The target was the prophage integrase IntA from Gammaproteobacteria, possibly a single domain of it. Its binding site lay mainly across β-strands, with contributions from neighboring loops and helices.

Target sequence: MGARATRLSDLKIKAAKPKDKDYTLTDGDGLQLRVRTNGSRLWNFNYIHPVTKKRINMGLGTFPELSLAHARKRTVEARELVAQGLGPKEQRDADRPAKKAATEHTFQNLATD

Starting sequence of the 63-residue minibinder: SEEIEETIRQLRFRLEMADSWANPDDDEDSDFNDSPAFQRAQAEQYAEEAAETLDELIELLNA

Predicted starting complex, target first:
């Protein structure tokens, strides 16, 4: 008898109380909500990096500042990048000028594809 | 079609996630792995989602 694998809802998130240890609630398609012992609730996108094949956890923001609907939209956008063979965390970092220059020197190996 | 191709990409994502959570032997000391029980639940959820996506794909192919 497995628990029904259901996506999150505002009701379910609001009912999730801090515990003695951090724990994670899963929405699906990579979206997770981490409930910290101090009560913070952090949105994360969990995915397999398309090049390195490592499981990556990418922070998206905090609940309730980032709503469930907006967190889902961000994961859709990030998952589309993964499908294109791009790392969404690296793409977000590349939008910053100083980091972008360093990243371009490191990331050039995909040009031969 | 674009809808079929998107469904295939979604299926691939869910299958890869299920496999990764079922075989957590590389850098698994992430704060986000929690426990072996959590890891199994993740693998099961992604596998269930993949099965749903496969059913959707079959419907699209039979339409």
């Amino acid at each position: 008898m497995g628990a029904r694998a259901t996506r999150l809802s505002d009701l379910k998130i609001k009912a999730a109380k801090p515990k003695d240890k951090d724990y994670t609630l899963t929405d699906g398609d990579g979206l997770q909500l981490r409930v910290r012992t101090n009560g913070s609730r952090l949105w994360n996108f969990n995915y397999i990096h398309p090049v390195t094949k490592k499981r990556i956890n990418m922070g998206l923001g905090t609940f309730p500042e980032l709503s469930l609907a907006h967190a889902r939209k961000r994961t859709v956008e990030a998952r589309e990048l993964v499908a294109q063979g791009l790392g969404p965390k690296e793409q977000r970092d590349a939008d910053r000028p100083a980091k972008k220059a360093a990243t371009e020197h490191t990331f050039q190996n995909l040009a031969t594809d | 079609s674009e809808e079929i191709e998107e469904t295939i990409r979604q299926l691939r994502f869910r299958l890869e996630m299920a496999d990764s959570w079922a075989n957590p032997d590389d850098d698994e000391d992430s704060d986000f792995n929690d426990s072996p029980a959590f890891q199994r639940a993740q693998a099961e959820q992604y596998a269930e989602e993949a099965a749903e996506t496969l059913d959707e794909l079959i419907e699209l192919l039979n339409a």

All structures and binding effects described here were computed, and none was measured experimentally.

In the starting model, the binder's first helix presented F13, M17 and W21 to the target, and its second helix presented F38, Q42 and Y46. An acidic loop joined the two. Each step was made on the running best and compared with it.

## Step 1: E49D

E49D increased predicted affinity greatly and was carried forward. In helix 2, both glutamate and aspartate sat near the like charge of target D29. The shorter side chain may have eased that repulsion, but the contacts did not explain so large a gain.

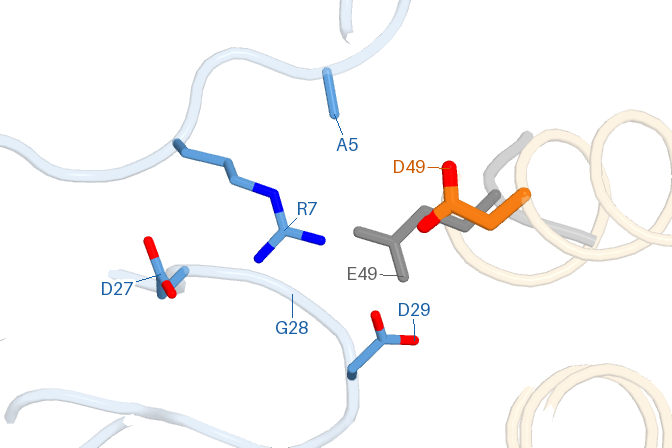
E49D with target A5, R7, D27, G28 and D29; close-ups show the old side chain in gray, the new in orange and target residues in blue. Only one of the repeated predictions is pictured each time, with dashes for its possible hydrogen bonds; the text goes by what most predictions agree on, which may be fewer bonds.

## Step 2: R9A

R9A scored above the running best and was kept. The helix 1 arginine had rested against target A83, which alanine only grazed. A long, charged side chain may have been a poor partner for that small nonpolar residue.

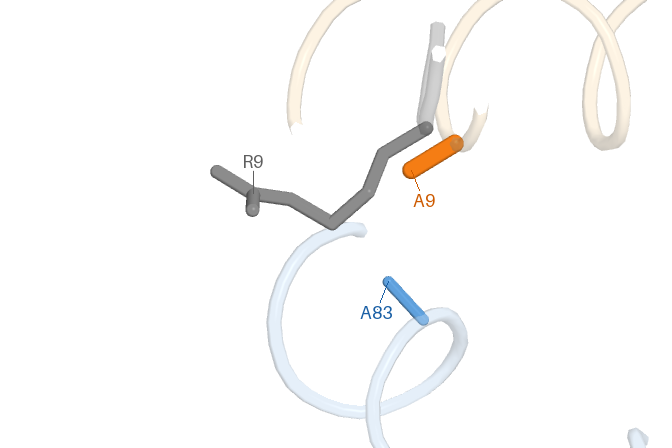
R9A beside target A83.

## Step 3: Q45Y

Q45Y was predicted to be very harmful and was dropped. The helix 2 glutamine had only brushed target T6, whereas tyrosine lay against target A5 and G28. Target T26 gained a hydrogen bond from binder Q42 but lost its packing with binder F38, so the ring may have disturbed the seating of the helix.

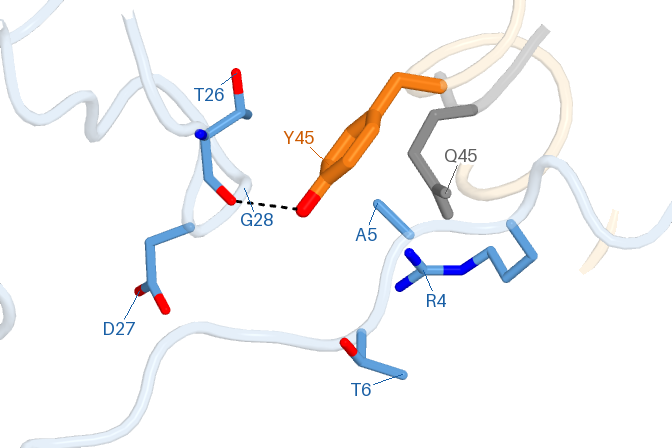
Q45Y with target R4, A5, T6, T26, D27 and G28.

## Step 4: M17E

With M17E, predicted binding was sharply reduced. The helix 1 methionine had nestled against target N46, Y47 and I48, and the variant could not be placed reliably. Burying a carboxylate on this largely nonpolar patch was probably costly.

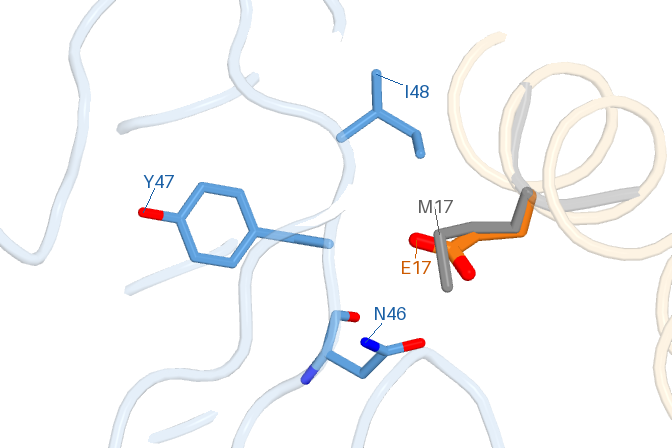
M17E laid onto the earlier design's pose, with target N46, Y47 and I48.

## Step 5: R12Y + Y46W

R12Y + Y46W scored far below the running best. Binder R12 in helix 1 had no lasting target contact, while Y46 in helix 2 had hydrogen-bonded to the backbone of target G30. The variant's binding mode was uncertain. Losing the tyrosine hydroxyl was a plausible cause, although the two mutations were not separated.

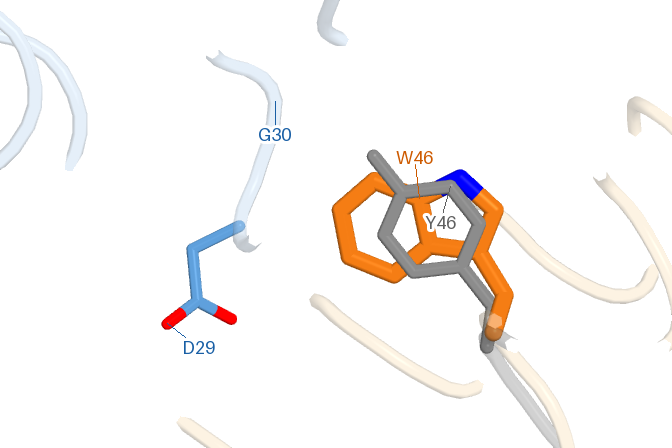
Y46W with target D29 and G30.

## Step 6: Q42R

Q42R was expected to reduce affinity substantially. In helix 2, glutamine had lightly touched target T26 and Q32, and arginine added only a glancing contact with target T24. Binder D31 gained a salt bridge to target R34, but binder F38 again lost its packing on target T26, which may have mattered more.

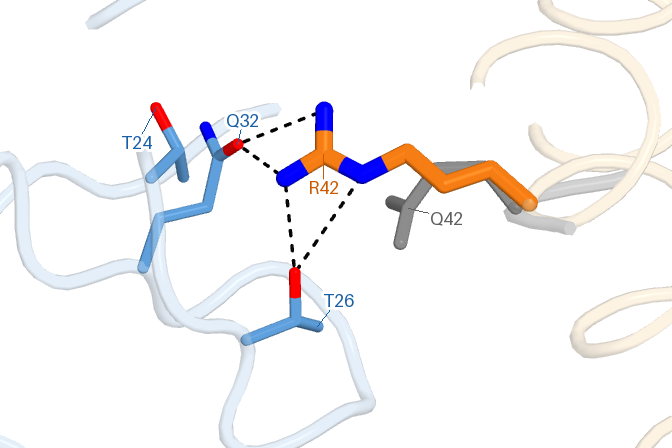
Q42R with target T24, T26 and Q32.

## Step 7: Y46N

Predicted affinity decreased steeply with Y46N. Tyrosine had reached the backbone of target G30, whereas the asparagine variant had no dependable placement. Asparagine can also form hydrogen bonds, but it was probably too short to span that gap.

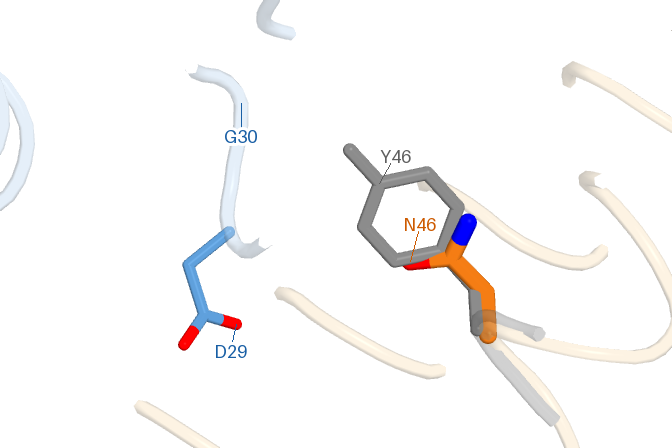
Y46N laid onto the earlier design's pose, with target D29 and G30.

## Step 8: W21Q

W21Q was predicted to be strongly harmful. The helix 1 tryptophan had hydrogen-bonded to target N46 and leaned on target R55. Glutamine held no consistent contact, and the binder adopted a different pose. The site appeared to favor the indole's combination of a flat surface and a hydrogen-bond donor.

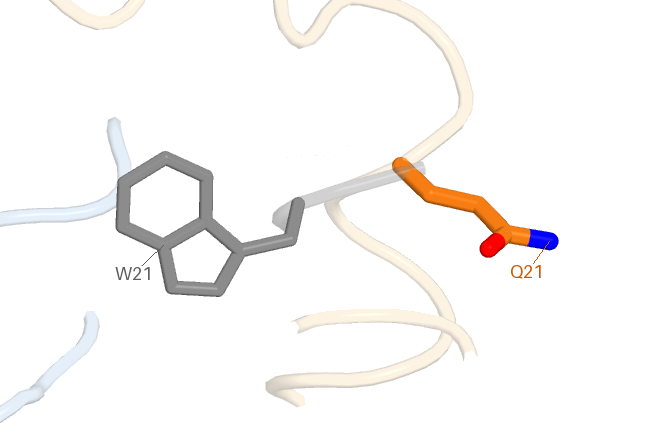
W21Q, with the old binder laid onto the new pose.

## Step 9: D29I + N33G

The binder loop mutations D29I + N33G greatly reduced predicted binding. Both positions had made only marginal contacts. I29 formed backbone hydrogen bonds with target R55 and N57 and packed against target I56 and K89, while the G33 backbone bonded to target R34. However, the pose shifted and binder F13 lost its packing with target F45 and R79, which may have outweighed those additions.

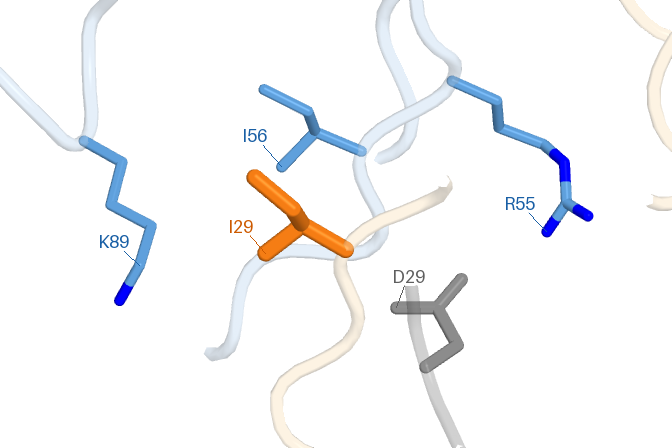
D29I with target R55, I56 and K89, the old binder laid onto the new pose.

## Step 10: P24G + D34E

P24G + D34E improved predicted binding, and both loop mutations were carried forward. Binder position 24 had no stable target contact before or after, but E34 made a hydrogen bond to target T24 that aspartate had lacked. Binder M17 and the D25 backbone gained contacts with target R55, and binder D27 bonded to target N46, while binder S20 came off target I48. Glycine may have let the loop resettle, but neither mutation could be credited alone.

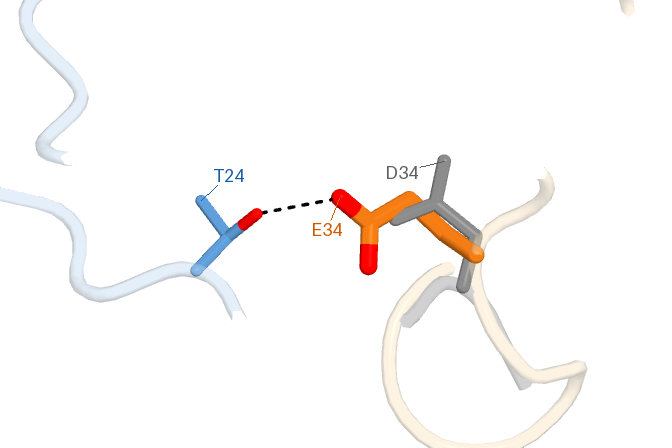
D34E beside target T24.

## Step 11: E28K + D49E

E28K + D49E scored far below the new running best. Loop residue E28 had packed against target K54 and I56 and paired its backbone with target R55, and lysine kept none of this. The binder took a different pose, with E49 hydrogen-bonded to target T26. Repulsion between lysine and the basic target strand may have contributed.

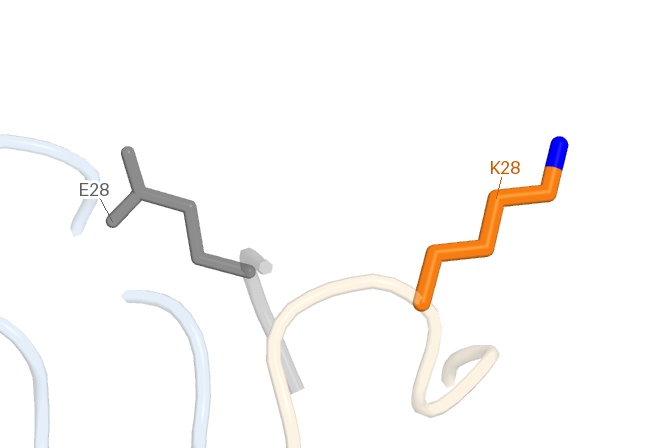
E28K, with the old binder laid onto the new pose.

## Step 12: E34F

Predicted binding was essentially unchanged by E34F, and E34 was retained. Phenylalanine traded the hydrogen bond to target T24 for faint contacts with target T24, R34 and R55. Binder W21 also lost its bond to target N46, and binder D29 its salt bridge to target K89. None of these polar links seemed indispensable.

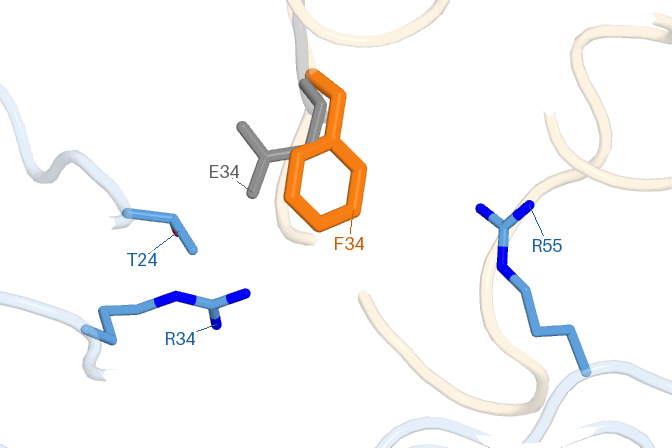
E34F with target T24, R34 and R55.

## Step 13: D49E

On its own, D49E decreased predicted affinity. Either acid remained close to target D29, and the salt bridge from binder D29 to target K89 disappeared. That bridge had been lost harmlessly in step 12, so the likelier explanation was a preference for the shorter acid, as in step 1.

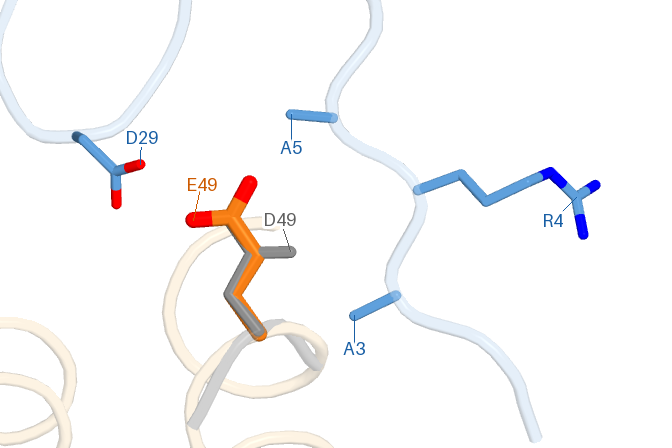
D49E with target A3, R4, A5 and D29.

## Step 14: D26G + E28K

D26G + E28K was expected to reduce affinity. Loop position 26 only skimmed target R55 in either form, while K28 again gave up the contacts with target K54, R55 and I56. Binder E52 gained a salt bridge to target R4, but the contacts that binder M17, D25 and D27 had acquired in step 10 were lost, suggesting a loosened loop.

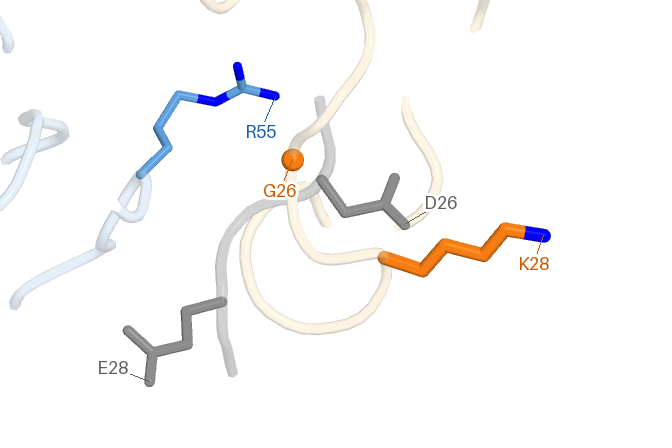
E28K and D26G with target R55, the old binder laid onto the new pose.

## Step 15: F13N

F13N caused a large decrease in predicted affinity. The helix 1 phenylalanine had fitted among target D29, G30, F45, Y47 and R79. In a different pose, asparagine met only target D29 and the G30 backbone. A small amide apparently could not replace the ring in this partly aromatic pocket.

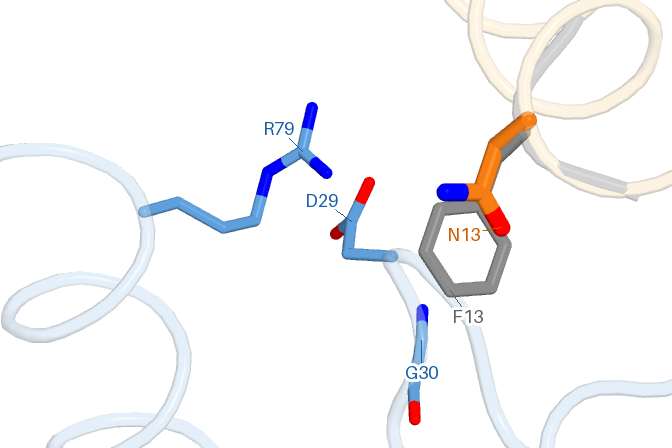
F13N with target D29, G30 and R79, the old binder laid onto the new pose.

## Step 16: D27A

D27A was predicted to be harmful. The loop aspartate had formed a hydrogen bond to target N46, a salt bridge with target R55 and packing against target N57. Alanine hardly reached the latter two, and binder W21 lost its bond to target N46. The carboxylate probably helped organize this polar cluster.

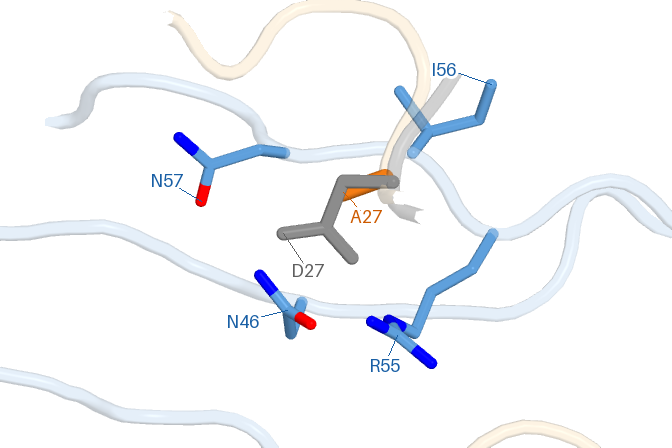
D27A with target N46, R55, I56 and N57.

## Step 17: D26G + E34D

D26G + E34D reduced predicted binding by a wide margin. Binder position 26 still only grazed target R55, and D34 failed to keep the bond to target T24. Binder E16 also lost its packing on target I48 and its salt bridge with target K53. This step did not separate the two mutations.

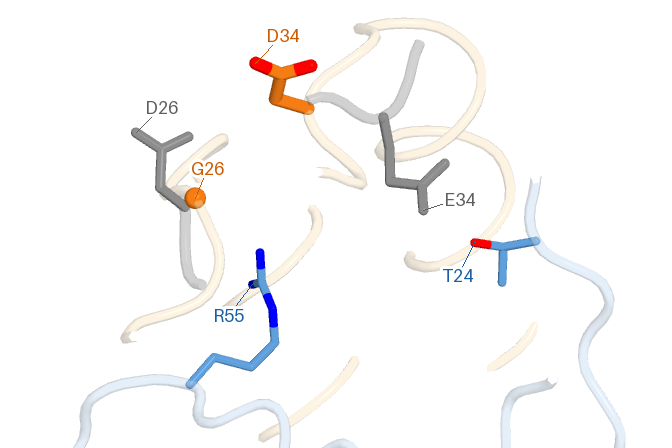
E34D and D26G with target T24 and R55.

## Step 18: E34D

E34D alone scored far below the running best. Aspartate exchanged the bond to target T24 for a salt bridge with target R34, the pose shifted, and binder F13 came away from target F45, Y47 and R79. Since phenylalanine had been tolerated at position 34, the harm more likely came from aspartate altering the loop and pose than from the missing hydrogen bond.

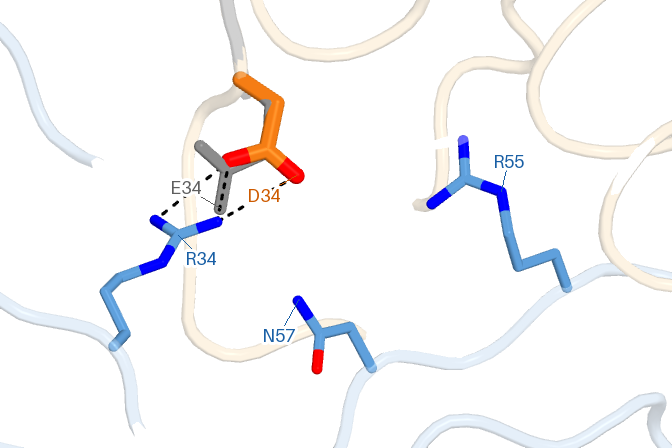
E34D with target R34, R55 and N57, the old binder laid onto the new pose.

## Final design

The best design came from step 10 and carried R9A + P24G + D34E + E49D. It scored far above the start, and its interface was predicted with confidence.

Final sequence: SEEIEETIAQLRFRLEMADSWANGDDDEDSDFNESPAFQRAQAEQYAEDAAETLDELIELLNA

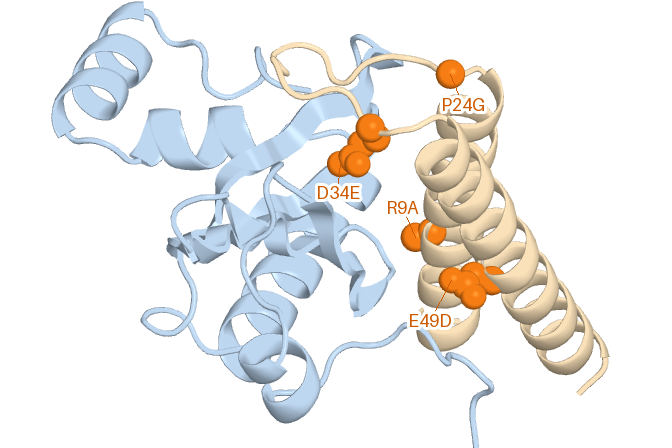
The final complex, with the target in pale blue, the binder in pale orange and side chains that differ from the start as orange spheres.

## What the target wants from a binder

The predictions favored large hydrophobic side chains on helix 1: F13 in the pocket by target F45 and Y47, M17 against target Y47 and I48, and W21 on target R55. On helix 2, they favored Y46 reaching the backbone of target G30, and probably F38 staying against target T26.

In the loop, the models preferred acidic D27 and E28 along the target's basic K54–R55 stretch. With glycine at binder position 24, position 34 accepted glutamate or phenylalanine but not aspartate. Shorter side chains did better at two other binder positions, with alanine above arginine at 9 and aspartate above glutamate at 49.

The predictions argued against polar replacements for the binder's hydrophobic anchors, arginine at 42, tyrosine at 45 and combinations containing lysine at 28. Added contacts did not improve predicted binding when F13 or F38 lost packing at the same time.